# Substitutions in a minibinder against the toxin RelE

The target was the bacterial addiction module toxin RelE.

Target sequence: MLKISFSKSSQKILRSPPPKHKHQCALKIQALRLNPLPQDSKLLKGTSFFRCDMGEYRIVYQHNTEILIIILIDKRNDDRIYRRLSRLN

Starting binder sequence: QEEEDGGGVFSEEQWRRILRDALVYQFMYIYREEGLRGAIRFVREFVRKYRRGILSRERIEEFLEELFRRYPDIPDLREVRRVFRELLQ

The two are predicted to dock like this:
Amino acid sequence: MLKISFSKSSQKILRSPPPKHKHQCALKIQALRLNPLPQDSKLLKGTSFFRCDMGEYRIVYQHNTEILIIILIDKRNDDRIYRRLSRLN
Amino acid sequence: QEEEDGGGVFSEEQWRRILRDALVYQFMYIYREEGLRGAIRFVREFVRKYRRGILSRERIEEFLEELFRRYPDIPDLREVRRVFRELLQ
């Protein structure tokens, strides 16, 4: 099972008082540590980032053979997600 | 200095606590909405995740311990625990 790392923004979302959907993301993230390429995973066009969904939320991540890196957890809005990813570079 | 380290790698212990709290929250959400019937459905989903290697027995026991710690006065939780342990045999 992969080691796990989180961006500052994704840590804040996971540590917030619990809305139901953010806790569902925790279960999805745990599954990604076992298999980072589930059937719903896609490479975001023009990036090195993968994404998958949990309900209304999208999880943007990278992975290698040792570690899973959670970059963003945000509502499913491709324009907003691409804007946030552009700010990371 | 736990507040200053907003970005980076969670320790496995920190992730275990986040995951445990997420599981308790989602269980209680379902239980409050659907009662024991929904709780038993949740148990079956957890057993599936255990069989797929997503959740270990240790994570399930940590979740149960926390559930009883937070909600010691809910009689239905004894049945939930009984069903979990029966299905994990």

All structures and outcomes described here were computed, and none was measured experimentally.

## Phe10→Tyr

Binder loop residue Phe10 lay against the target's Phe6, Gln11 and Arg15. The Phe10→Tyr form was predicted to grip about as tightly, so the starting sequence remained the working design. Tyrosine hydrogen-bonded to target Gln11 and, backbone to backbone, to Ile4, but left Arg15, perhaps an even trade.

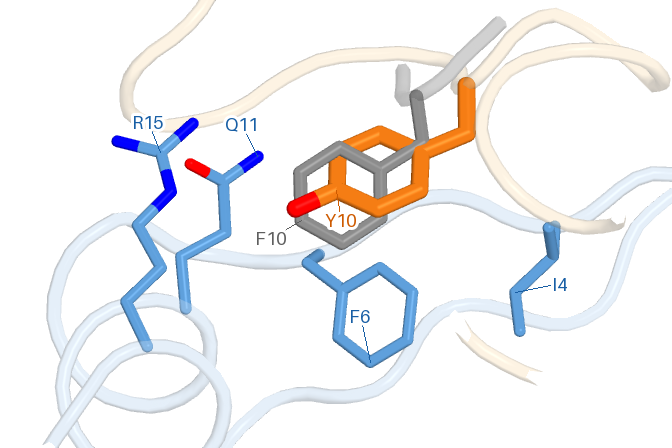
Phe10→Tyr, with the old side chain gray, the new one orange, and target Ile4, Phe6, Gln11 and Arg15 blue. These views use one predicted model apiece and draw its polar contacts as dashes; a bond that most other predictions lack is treated as absent in the text.

## Ala22→Ile + Gln26→Ala

In the binder's first helix, Ala22 touched target His23, while Gln26 grazed His23, Gln24 and Leu27. Predicted binding after Ala22→Ile + Gln26→Ala was stronger, and both were carried forward. Ile22 reached the target's Lys22, His23 and Ala26, and the binder's new Ala26 settled against His23. The helix probably seated more snugly, though neither substitution can be credited alone.

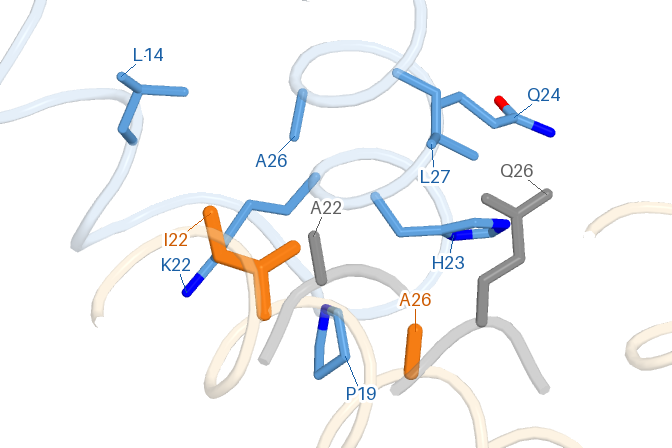
Ala22→Ile + Gln26→Ala among target residues including Lys22, His23 and Ala26.

## Lys49→Tyr

Lys49, in the binder's second helix, rested on target Leu27. After Lys49→Tyr, the binder was expected to hold on about as tightly as the working design, which was retained. Tyrosine met the same leucine, suggesting that its ring offered little beyond lysine's hydrocarbon stem.

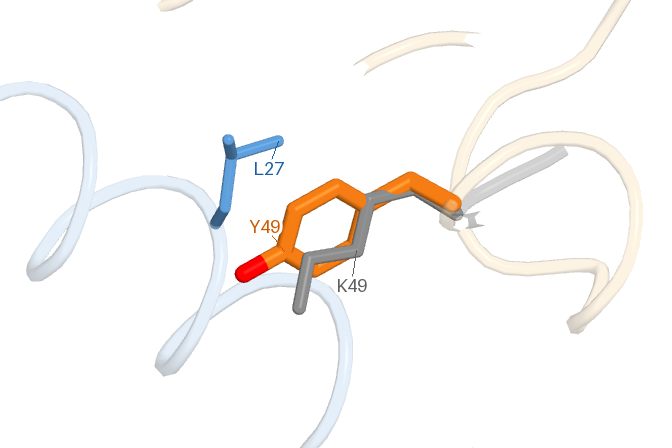
Lys49→Tyr beside target Leu27.

## Glu4→Tyr + Glu45→Trp

Binder loop residue Glu4 contacted target Lys8, and Glu45 in the second helix brushed target His23. Introduced together, Glu4→Tyr + Glu45→Trp were a predicted setback for binding and were dropped. Trp45 covered target His23 and Leu27, but Tyr4 found no lasting partner and binder Trp15 lost target Leu14. The losses may have outweighed the gain, with either substitution potentially responsible.

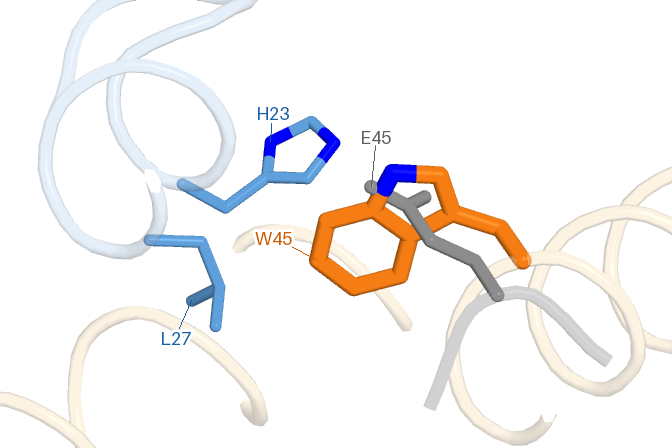
Glu45→Trp with target His23 and Leu27.

## Ala26→Ile

Binder Ala26 sat against target His23 from the first helix. For Ala26→Ile, computed binding was far lower, and alanine stayed. The mutant could not be placed reliably on the target, leaving no contacts to interpret. A bulky, β-branched side chain plausibly did not fit where a methyl group had.

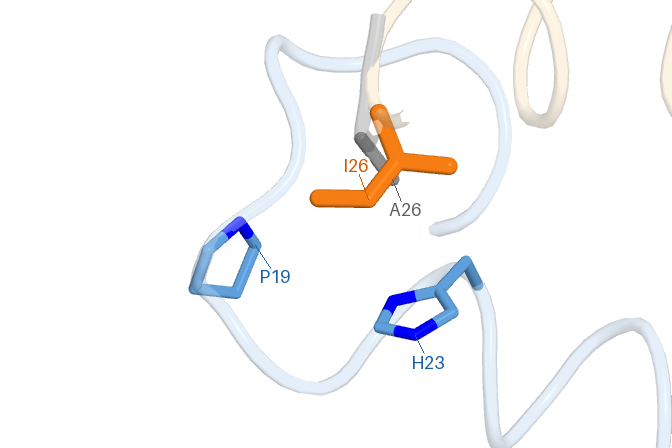
Ala26→Ile with target Pro19 and His23.

## Gly53→Leu

Gly53, in a binder loop, only skimmed target Met1 and Leu34. The Gly53→Leu form was predicted to grip less tightly and was set aside. Leucine hardly reached Leu34, while binder Phe46 and Tyr50 replaced Lys49 against target Leu27. That rearrangement hinted that the loop relied on glycine's backbone freedom.

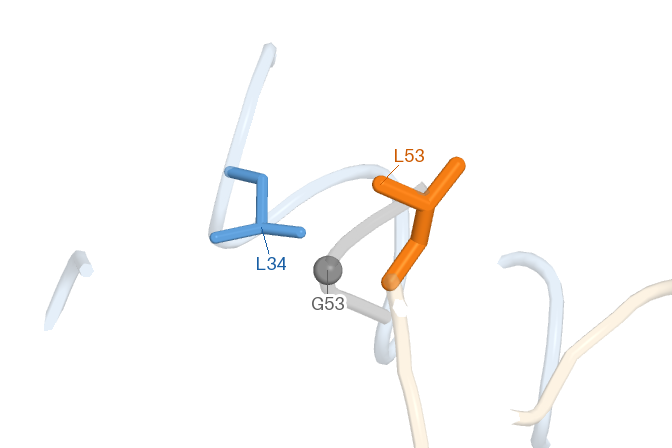
Gly53→Leu near target Leu34.

## Leu55→Phe

Binder loop residue Leu55 leaned on target Leu27. Modelled binding after Leu55→Phe was weaker, so leucine was kept. The ring still met Leu27, and binder Val9 gained target Ser5, but binder Phe42 lost target His23. The larger side chain may have displaced its neighbors.

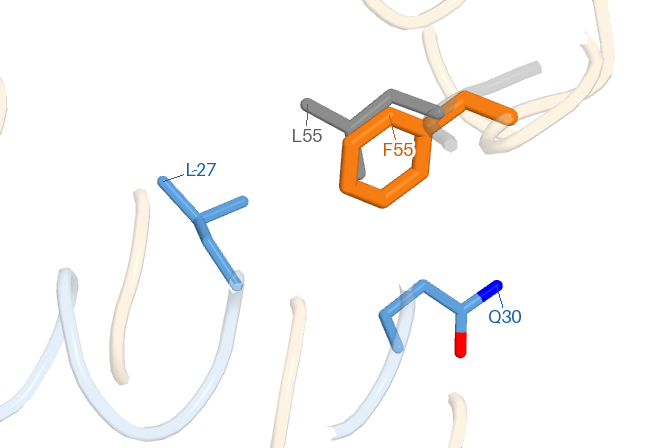
Leu55→Phe with target Leu27 and Gln30.

## Ile18→Phe

Ile18, in the binder's first helix, made only glancing contact with target Arg15. After Ile18→Phe, the binder was predicted to hold on more tightly, and this mutant became the working design. The ring reached target Phe6, Gln11, Leu14 and Arg15. It apparently filled an underused, partly hydrophobic patch, outweighing some contacts lost by binder Trp15 and Ile22.

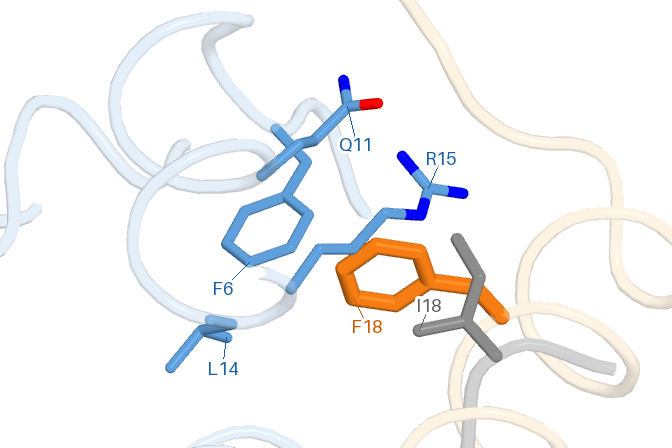
Ile18→Phe with target Phe6, Gln11, Leu14 and Arg15.

## Arg16→Asn

Arg16, also in the first helix, had no persistent target partner. Introduced into this binder, Arg16→Asn was a neutral change for predicted binding and was not adopted. Asparagine likewise stayed clear of the target, which probably explained the tolerance despite some contacts lapsing elsewhere.

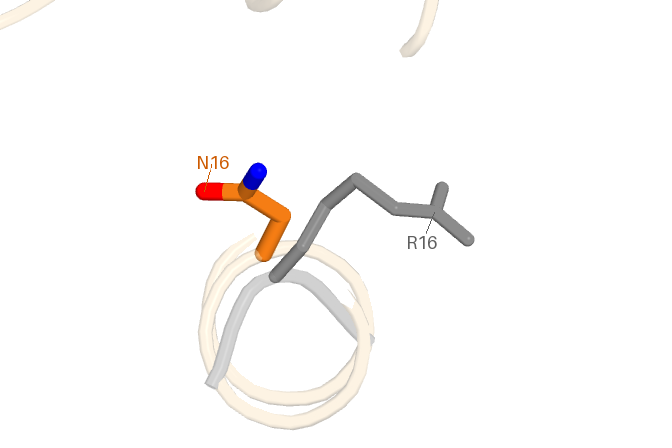
Arg16→Asn, with no target residue near enough to draw.

## Leu19→Lys

Leu19, in the binder's first helix, lay against target Ala26. For Leu19→Lys, predicted binding was much lower, and leucine stayed. Lysine hydrogen-bonded to target Gln30, while the backbone of binder Ile54 lost its own bond to that glutamine. Putting a charge at a hydrophobic contact, and competing for Gln30, were the likely costs.

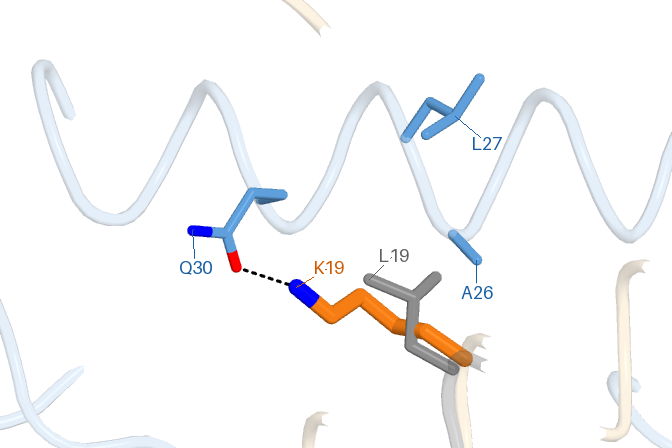
Leu19→Lys with target Ala26, Leu27 and Gln30.

## Glu3→Phe + Leu23→Met

Binder loop residue Glu3 grazed target Lys8, and Leu23 in the first helix rested on target Leu27. The Glu3→Phe + Leu23→Met form was computed to grip less tightly and was discarded. Phe3 made no stable contact, Met23 scarcely reached Leu27, and binder Phe18 lost target Phe6 and Gln11. Looser packing seemed the cause, though the two substitutions could not be separated.

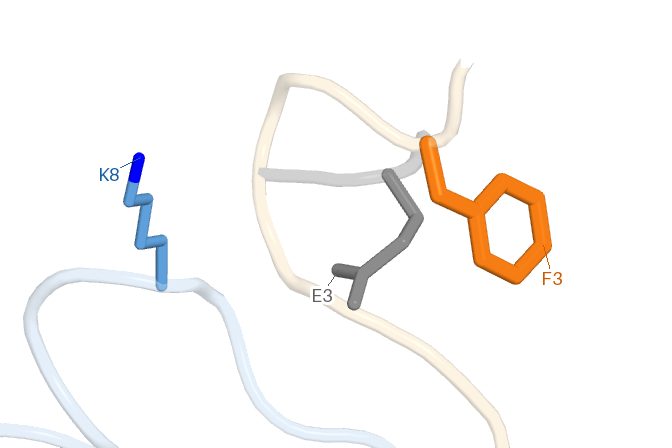
Glu3→Phe with target Lys8.

## Tyr25→Arg

Tyr25, in the binder's first helix, touched target Pro19. Predicted binding after Tyr25→Arg was stronger, and arginine joined the working design. It lay along target Arg15 and hydrogen-bonded to its backbone, while binder Ile22 and Leu23 picked up target Lys22 and His23, respectively. Reaching a backbone carbonyl probably made the long donor worthwhile, even beside another positive residue.

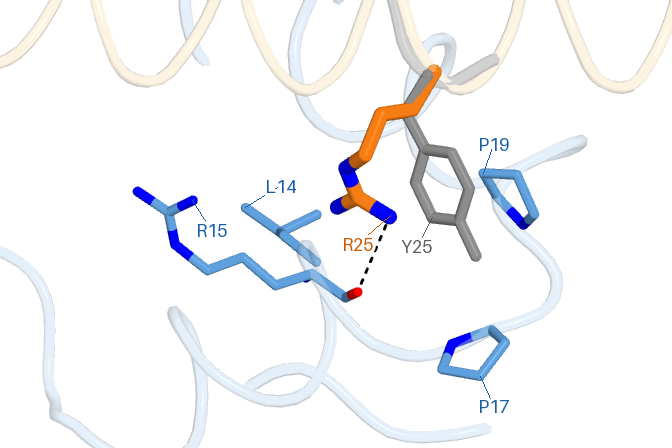
Tyr25→Arg with target Leu14, Arg15, Pro17 and Pro19.

## Lys49→Tyr with Phe18 and Arg25 present

Binder Lys49 still rested on target Leu27. After Lys49→Tyr, the modelled hold was about as tight as the working design's, so lysine remained. Tyrosine again took over the same contact, apparently adding nothing.

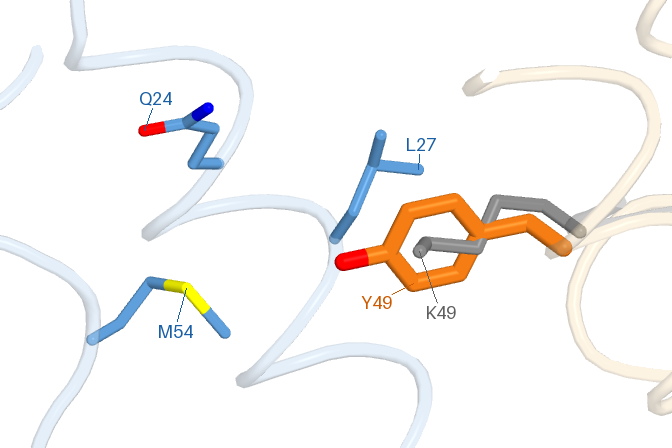
Lys49→Tyr with target Gln24, Leu27 and Met54.

## Asp5→Glu + Lys49→Tyr

Binder loop residue Asp5 brushed target Lys8, and Lys49 contacted target Leu27. Introduced together, Asp5→Glu + Lys49→Tyr were neutral for predicted binding, and neither was kept. Tyr49 met Leu27 as before, and Glu5 still only skimmed Lys8, perhaps because this end of the chain was too mobile for a salt bridge.

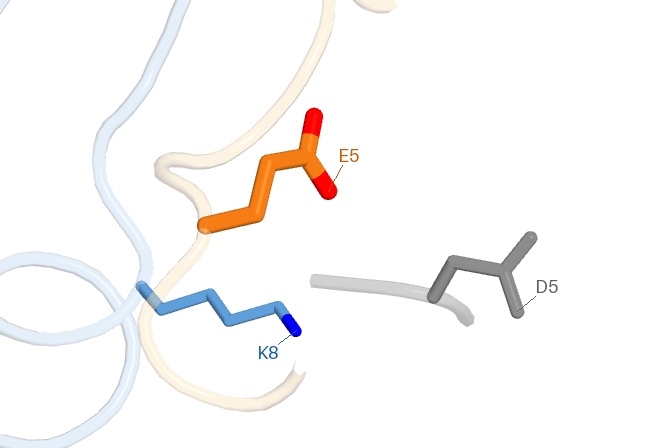
Asp5→Glu near target Lys8, with the old binder superimposed on the new pose.

## Tyr29→Trp

Tyr29, in the binder's first helix, covered the target loop of Pro18, Pro19 and Lys20. For Tyr29→Trp, computed binding was essentially steady, and tyrosine stayed. Tryptophan covered the same residues. Aromatic faces pair well with proline, and either ring seemed sufficient.

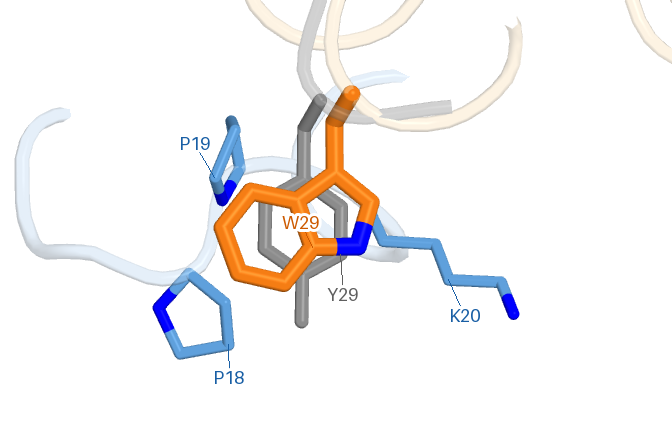
Tyr29→Trp with target Pro18, Pro19 and Lys20.

## Leu23→Arg

Binder Leu23 now touched both His23 and Leu27 on the target helix. The Leu23→Arg form was predicted to grip far less tightly and was rejected. Arginine hydrogen-bonded to His23 but abandoned Leu27, and binder Val9, Ile22 and Tyr29 also lost contacts. The new bond probably could not repay lost hydrophobic packing and the partial burial of a charge.

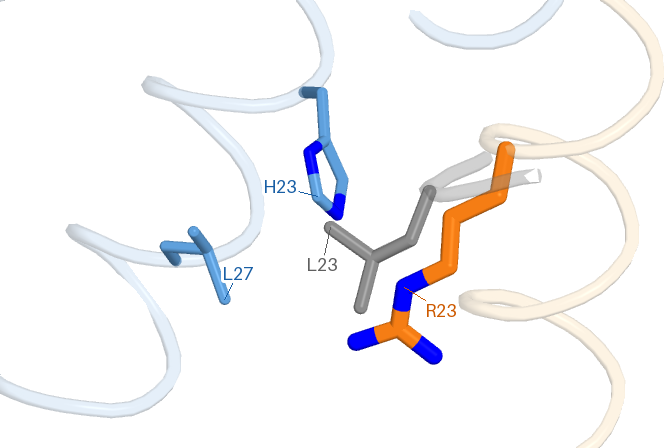
Leu23→Arg with target His23 and Leu27.

## Phe46→Leu

Phe46, in the binder's second helix, had no consistent target contact. After Phe46→Leu, the binder was expected to hold on about as tightly, and the working design stood. Leucine just grazed target Leu27, and binder Leu23 lost target His23. Position 46 appeared peripheral to the interface.

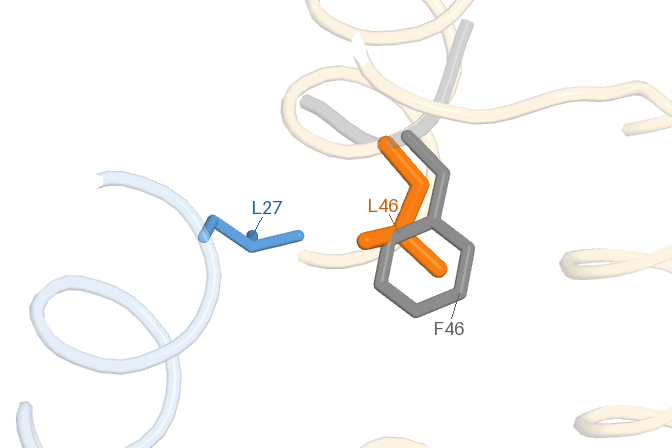
Phe46→Leu near target Leu27.

## The final design

The best design carried Ile18→Phe + Ala22→Ile + Tyr25→Arg + Gln26→Ala. Its predicted binding was far better than the starting binder's, and its interface was modelled with confidence.

Final binder sequence: QEEEDGGGVFSEEQWRRFLRDILVRAFMYIYREEGLRGAIRFVREFVRKYRRGILSRERIEEFLEELFRRYPDIPDLREVRRVFRELLQ

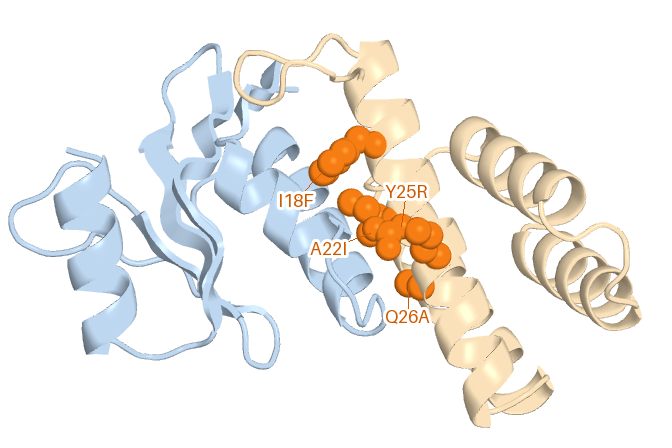
The whole final complex, with the target pale blue, the binder pale orange, and side chains that differ from the start as orange spheres.

## What RelE wants from a binder

The predictions favored a hydrophobic face on the binder's first helix. Trp15 and Phe18 supplied aromatic rings around target Phe6, while the aliphatic Leu19, Ile22 and Leu23 covered target His23, Ala26 and Leu27. Binder position 26 was best small, position 25 benefited from an arginine reaching the backbone of target Arg15, and position 29 accepted tyrosine or tryptophan over the target's prolines.

Polar contacts framed this face, although their contributions were not isolated. The backbones of binder Gly8 and Phe10 paired with the target strand at Phe6 and Ile4, and that of binder Ile54 bonded to target Gln30. Binder Glu12 and Glu33 formed salt bridges with target Arg33 and Lys20, respectively.

The predictions most strongly disfavored positive charge at binder positions 19 and 23 and branched bulk at 26, followed by larger residues in place of Gly53 or Leu55. A bigger side chain looked most useful where it reached uncovered target surface, as Phe18 did, and offered no predicted gain where it merely repeated an existing contact.